# Fitting a nanobody to a DUF4440 domain-containing protein

A tyrosine on one helix of the target, a DUF4440 domain-containing protein from unclassified Acidobacteriota, offers both a ring to lean on and a hydroxyl for hydrogen bonds. The starting nanobody meets it with its CDR3 loop. All structures and binding effects here are inferred by computation, not observed.

Target sequence: MLTAKRAAVASTLLILGFITGLGARLPGQGKRDPTLEQLAREFAAAYTARDASKVAAFYADRAVVMPPDMPMVQGRENIEAYYLQGFAQSEGTLRLQPMESVIAGSSAYEAGTSSLVSVRGTGESAGKYVVVYERVRNEWKIVYDIFNNDPPVSR

Starting nanobody: QVQLQESGGGLVQAGGSLRLSCAASGSNFPINRFDWDRQAPGKQRELVATITYGGFTKYADSVKGRFTISRDNAKNTVYLQMNSLKPEDTAVYYCNAERYVYYFDLLEYWGQGTQVTVSS

Predicted complex (target, then binder):
């Protein structure tokens, strides 16, 4: 009885400490890591330049991109081909706004919002994303990348 | 560059059937969504049917039960089977395609349209 109560109290304290720690790290309330924010800016710049090779270089060899309403695009070579084909016909400035980025050892993630502003500045599209990074030879590389759009104006 | 080629329109008597096709060329990646729109003389263009890559479909109330949208993802081609045609279905039918690049970069394409005429 006393041992079970002490174990329950110890478990409660660990749970409270964990809950308090977890509460401090809730999505949207965590810090934005400067290194990951710089990578997001560099990615957005390469995307805006429509440089498919440079965009693909942010991905690990075995990375996966998960666009809405189509199959996953697997592997850096396929990801580069995917971007190259789309870039032939797209325009505008990509903006990424990280909400939260977290480094946990050799892994990291970032969640945020995105927008695409036309070259004339008259239109803006919006979406959201989560990317997962792994550290590869002292560099952060994207291994999973999922995004989807906010709903467009009704048709 | 993606281009859309519509076919299958024509003249048909009321109660008849037609099958429209729209092939998307110039893309090695799937079209995320196809729509069929139509525009009758003196009327605004309206959405007739939509289909996503995963097979979600939506129809205008006026065509439910008579029209069926389908797609062949290997050919990047969308179809509209139109059965039990009525004179009010007379319109130019337009194919529309949407494809994502990445990060909300949406590309939209339109066909030139194909005429459907339903005589009474």

That tyrosine is target Tyr47. Numbering is sequential along each chain, not by an antibody scheme. Every mutation is in the binder, and each mutant is made from and compared with the best design so far.

## 1. What do Arg99→Gln, Val101→Pro and Tyr103→Pro do together?

Result: Predicted binding is weaker, and the starting design stays. In CDR3, Arg99 lay against target Gln85, Val101 hydrogen-bonded through its backbone to target Tyr82, and Tyr103 touched target Tyr129 and Phe147. The mutant cannot be placed reliably, so its contacts cannot single out a cause.

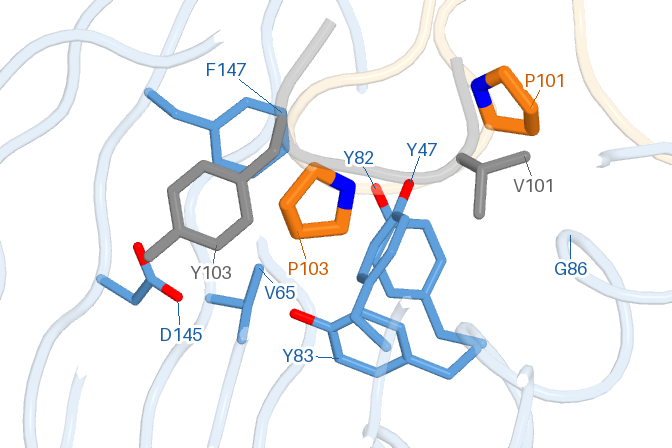
Tyr103→Pro and Val101→Pro, with old side chains gray, new ones orange and target residues, including Tyr47, Tyr82 and Phe147, blue. In every panel, a dashed line is a polar contact in that particular model; the text counts only contacts that most of the models share.

## 2. Does Glu98→Arg matter in CDR3?

Result: The mutant scores about the same and is not kept. Glu98 had no lasting target contact, while arginine rests against the similarly charged target Arg155. Binder Gln1 gains a hydrogen bond to target Gln89, which may offset any repulsion.

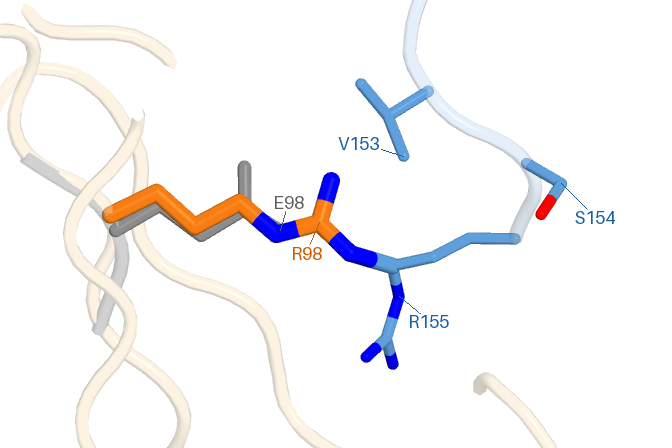
Glu98→Arg beside target Val153, Ser154 and Arg155.

## 3. How does Phe29→Leu fare in CDR1?

Result: The modelled interaction gets weaker, so Phe29 stays. Its ring lay on the target helix at Ala81, Tyr82 and Gln85, and the mutant finds no dependable placement. Leucine is also hydrophobic but may cover that surface less well.

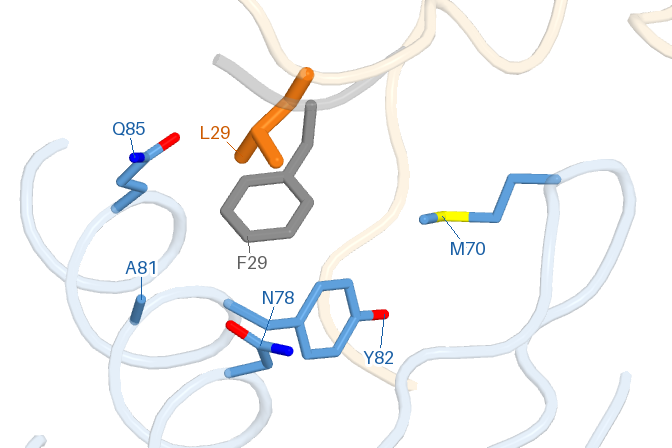
Phe29→Leu near target Ala81, Tyr82 and Gln85.

## 4. What happens with Phe104→Gly in CDR3?

Result: It scores above the starting design and is carried forward. Phenylalanine touched target Ser125, Ala126 and Asn149. Glycine keeps the backbone hydrogen bond to Asn149 and adds one to Ser125, while binder Tyr103 gains bonds to target Ser114 and Asp145. Losing the ring probably lets the backbone settle against these strands.

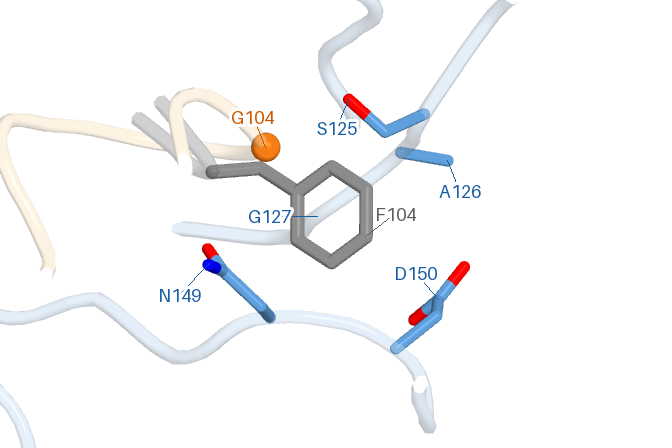
Phe104→Gly beside target Ser125, Ala126 and Asn149.

## 5. What about Tyr53→Arg with Leu107→Val?

Result: Predicted binding is far weaker, and the pair is dropped. Tyr53 in CDR2 covered target Asp69, Met70 and Pro71, and Leu107 in CDR3 met target Gln89 and Ser90. No trustworthy complex emerges, and this mutant cannot separate the two effects.

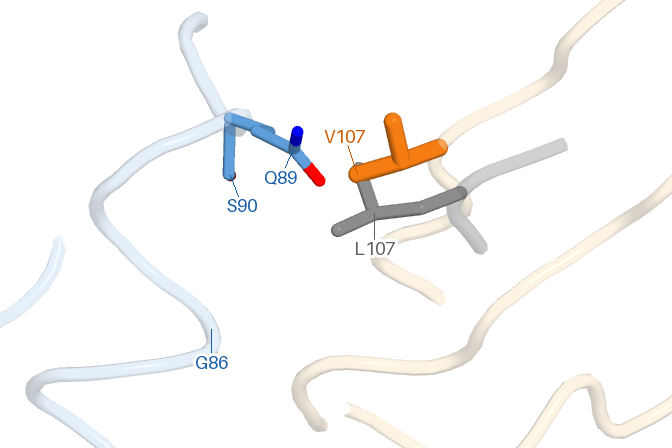
Leu107→Val near target Gly86, Gln89 and Ser90.

## 6. How do Arg99→Asn, Tyr100→His and Tyr109→Leu combine?

Result: The modelled interaction is about unchanged, and none is kept. Like Tyr100, histidine touches target Pro68 and Asn149 and bonds through its backbone to target Tyr82; it also hydrogen-bonds to Asn149. Asn99 loses arginine's faint contacts, and Leu109 loses the hydrogen bond to target Gln89. These CDR3 gains and losses may cancel.

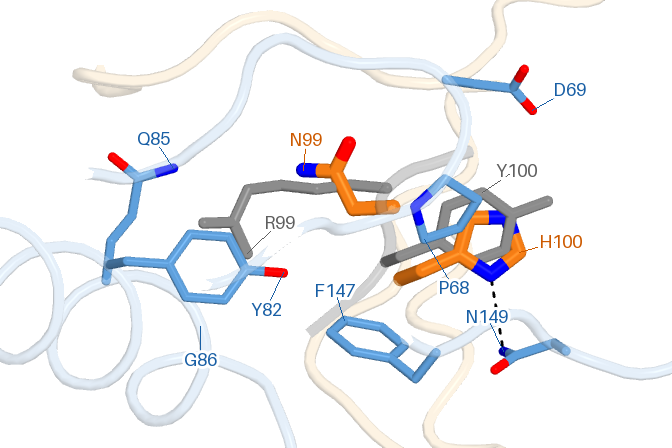
Tyr100→His and Arg99→Asn among target Pro68, Tyr82, Gln85 and Asn149.

## 7. What does Pro30→Asn do in CDR1?

Result: The mutant scores below the best design so far and is discarded. Proline rested on target Met70, which asparagine only grazes. Binder Phe29 also leaves target Ala81 and Tyr82, and binder Tyr53 leaves target Asp69, suggesting that rigid proline helps position nearby rings.

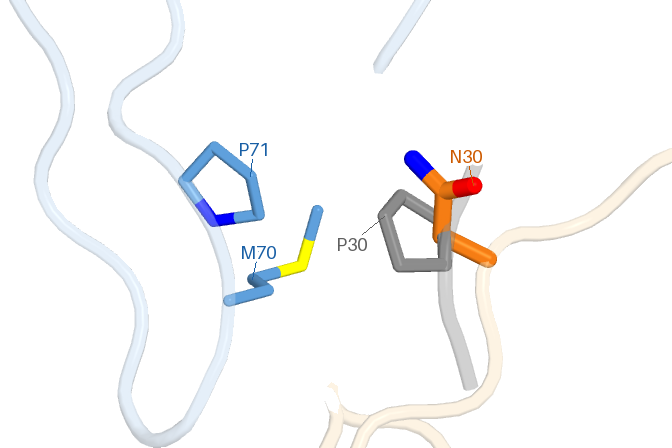
Pro30→Asn beside target Met70 and Pro71.

## 8. How does Tyr53→Arg fare alone?

Result: The modelled interaction gets much weaker, so Tyr53 stays. Its contacts with target Asp69, Met70 and Pro71 give way to an uncertain placement, without any change at binder position 107. Despite the acidic Asp69, this target loop seems to prefer a flat ring to a flexible, charged chain.

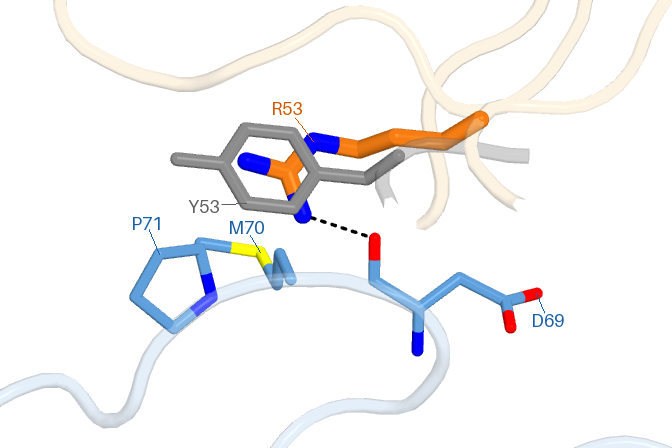
Tyr53→Arg near target Asp69, Met70 and Pro71.

## 9. What does Arg99→Gln do by itself?

Result: Predicted binding holds roughly level, and the mutation is not adopted. Arginine only brushed target Tyr82, Gln85 and Gly86, and glutamine makes no persistent contact, so there was probably little to lose.

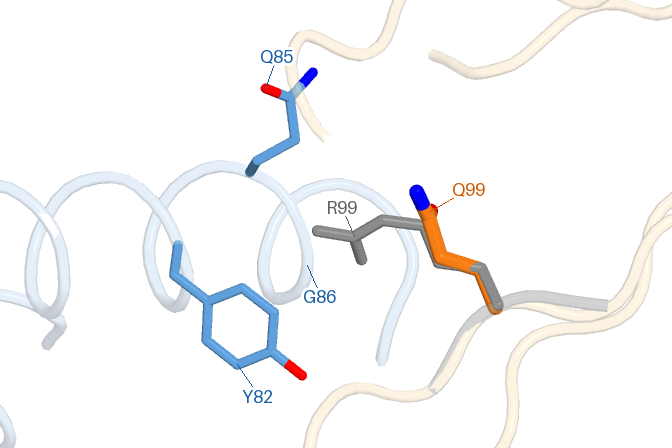
Arg99→Gln beside target Tyr82, Gln85 and Gly86.

## 10. What follows from Gly104→Asp with Leu107→Pro?

Result: The pair scores far below the best design so far and is dropped. Gly104 bonded through its backbone to target Ser125 and Asn149, and Leu107 touched target Gln89 and Ser90. Aspartate may crowd the strands, or proline may distort CDR3, but without a reliable structure both remain guesses.

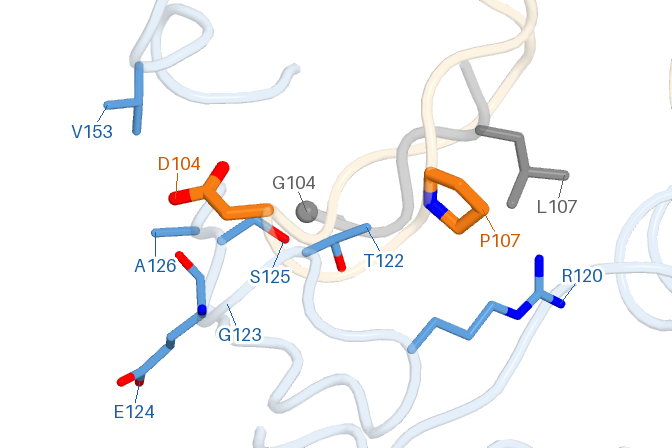
Gly104→Asp and Leu107→Pro laid onto the earlier design's pose, with target Glu124, Ser125 and Ala126.

## 11. What does Tyr103→Pro do alone?

Result: Predicted binding is stronger, and the proline is carried forward. It gives up tyrosine's contact with target Leu96 and hydrogen bond to target Asp145, but keeps target Ser114, Tyr129 and Phe147 and adds Gly127 and Lys128. Its compact ring may hold a turn that suits these strands. The loss in mutant 1 therefore probably reflects Val101→Pro or the combination, although the background differs.

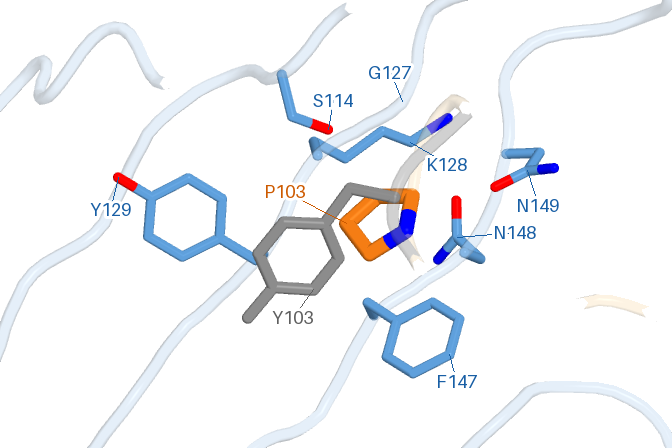
Tyr103→Pro among target Ser114, Gly127, Lys128, Tyr129 and Phe147.

## 12. How does Tyr102→Gly fare with Leu107→Val?

Result: The modelled interaction gets stronger, and both are kept. Tyr102 sat among target Phe43, Tyr47, Tyr83 and Phe147 and hydrogen-bonded to target Asp145; glycine makes only a backbone bond to target Tyr47. Val107 retains leucine's contacts with target Gln89 and Ser90, while binder Val2 and Ser27 gain hydrogen bonds to target Gln89 and Gln85, respectively. The contacts do not readily explain a gain despite so much lost packing, and neither mutation can be credited alone.

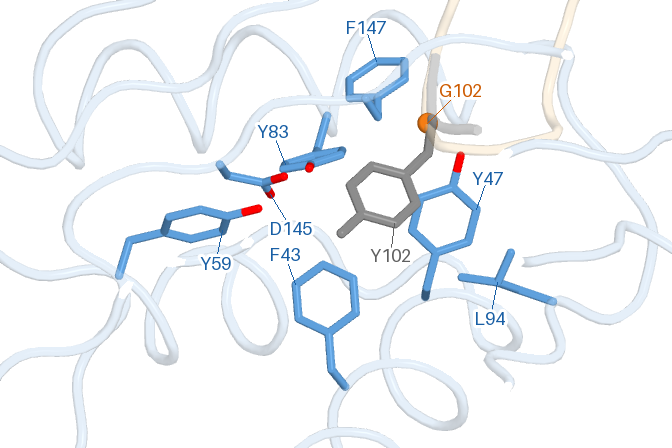
Tyr102→Gly among target Phe43, Tyr47, Tyr83, Asp145 and Phe147.

## 13. What about Gly104→Leu with Leu106→Pro?

Result: Predicted binding is much weaker, and neither is retained. Leu104 keeps glycine's backbone bond to target Asn149 and spreads over target Ser114, Leu116, Ser125 and their neighbours. Pro106, like the leucine it replaces, hardly reaches the target. Binder Gln1, Val2 and Phe29 lose contacts with the target helix, so added bulk or a stiffer backbone may shift the nanobody.

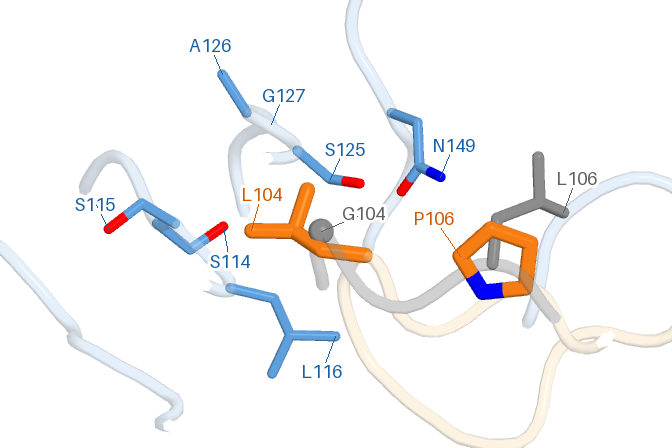
Gly104→Leu and Leu106→Pro near target Ser114, Leu116, Ser125 and Asn149.

## 14. Does Leu106→Ala make a difference?

Result: It scores about level with the best design so far, and Leu106 stays. Both residues merely skim target Asn149, so this CDR3 side chain appears to contribute little.

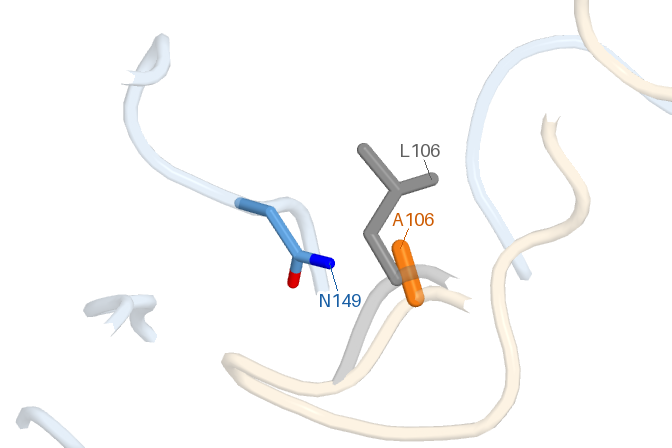
Leu106→Ala beside target Asn149.

## 15. How does Arg99→Gln behave in the reshaped CDR3?

Result: The modelled interaction is much the same, and the mutant is set aside. Glutamine hydrogen-bonds to target Gln85, where arginine simply rested. Binder Gln1 and Val2 lose target Gln89, and binder Phe29 loses target Gln85, perhaps balancing the new bond.

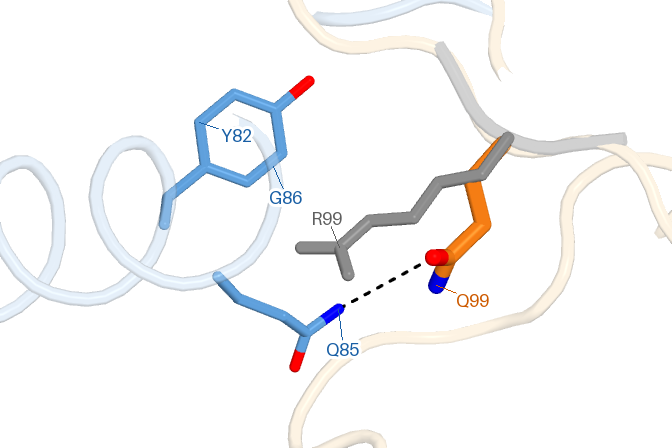
Arg99→Gln near target Tyr82, Gln85 and Gly86.

## 16. What do Asn32→Ala, Arg99→Gln and Glu108→Asp do together?

Result: The mutant scores above the best design so far and replaces it. In CDR1, Ala32 trades asparagine's hydrogen bonds to the backbone of target Pro68 and Asp69 for packing against Asp69. In CDR3, Gln99 leaves target Gln85 and only grazes target Met70 and Tyr82, while Asp108 bonds through its backbone to target Gln89, where glutamate had no stable contact. Since Arg99→Gln alone changes little, the gain probably involves one or both of the other mutations.

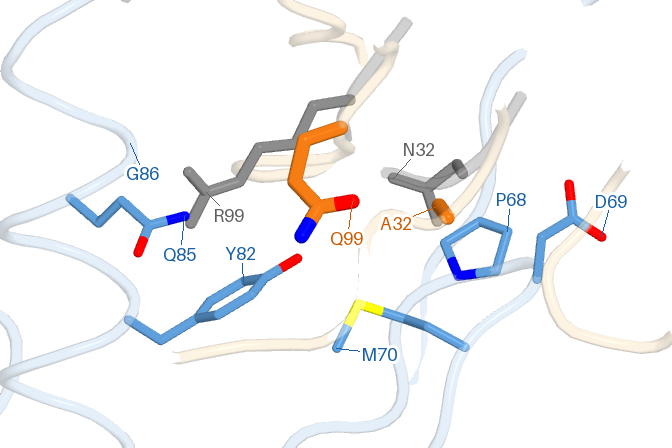
Asn32→Ala and Arg99→Gln among target Pro68, Asp69, Met70 and Tyr82.

## Which design comes out best?

Mutant 16 does, with far stronger predicted binding than the start and a confidently modelled interface. It carries Asn32→Ala, Arg99→Gln, Tyr102→Gly, Tyr103→Pro, Phe104→Gly, Leu107→Val and Glu108→Asp.

Final nanobody: QVQLQESGGGLVQAGGSLRLSCAASGSNFPIARFDWDRQAPGKQRELVATITYGGFTKYADSVKGRFTISRDNAKNTVYLQMNSLKPEDTAVYYCNAEQYVGPGDLVDYWGQGTQVTVSS

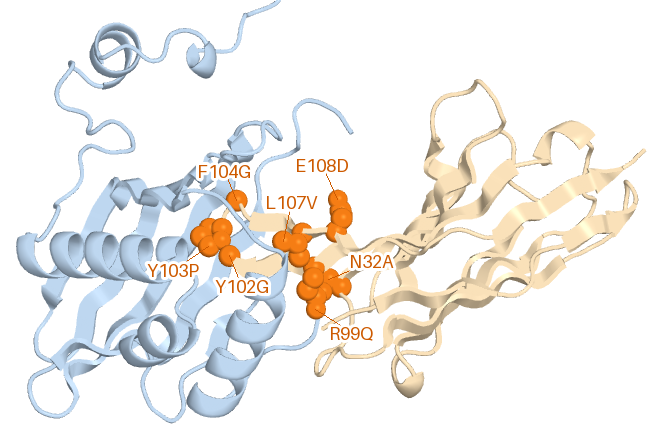
The whole final complex, with the target pale blue, the binder pale orange and side chains that differ from the start as orange spheres.

## What does this target want from a binder?

The predictions favor a compact CDR3 tip over a run of aromatic rings. The backbone of binder Gly102, Pro103 and Gly104 hydrogen-bonds to target Tyr47, Ser114, Ser125 and Asn149, while the proline rests on target Tyr129 and Phe147.

Around that tip, the best model puts a ring at binder position 100 against target Pro68, a valine at 101 against target Tyr47 and Phe87, and an aliphatic side chain at 107 against target Gln89 and Ser90. Binder Asp105 forms a salt bridge with target Arg50, binder Arg33 with target Asp69, and binder Asp35 and Glu98 with target Arg155, though no mutant establishes the value of these bridges.

Outside CDR3, the predictions favor aromatic Phe29 on the target helix, with rigid Pro30 and aromatic Tyr53 at the target loop around Pro71. Binder positions 99 and 106 tolerate some smaller side chains. The predictions disfavor leucine at 29, asparagine at 30 and especially arginine at 53. They also argue against large or charged side chains at 104 and prolines at 101, 106 or 107, although those prolines, and the aspartate and leucine at 104, appear only in combinations.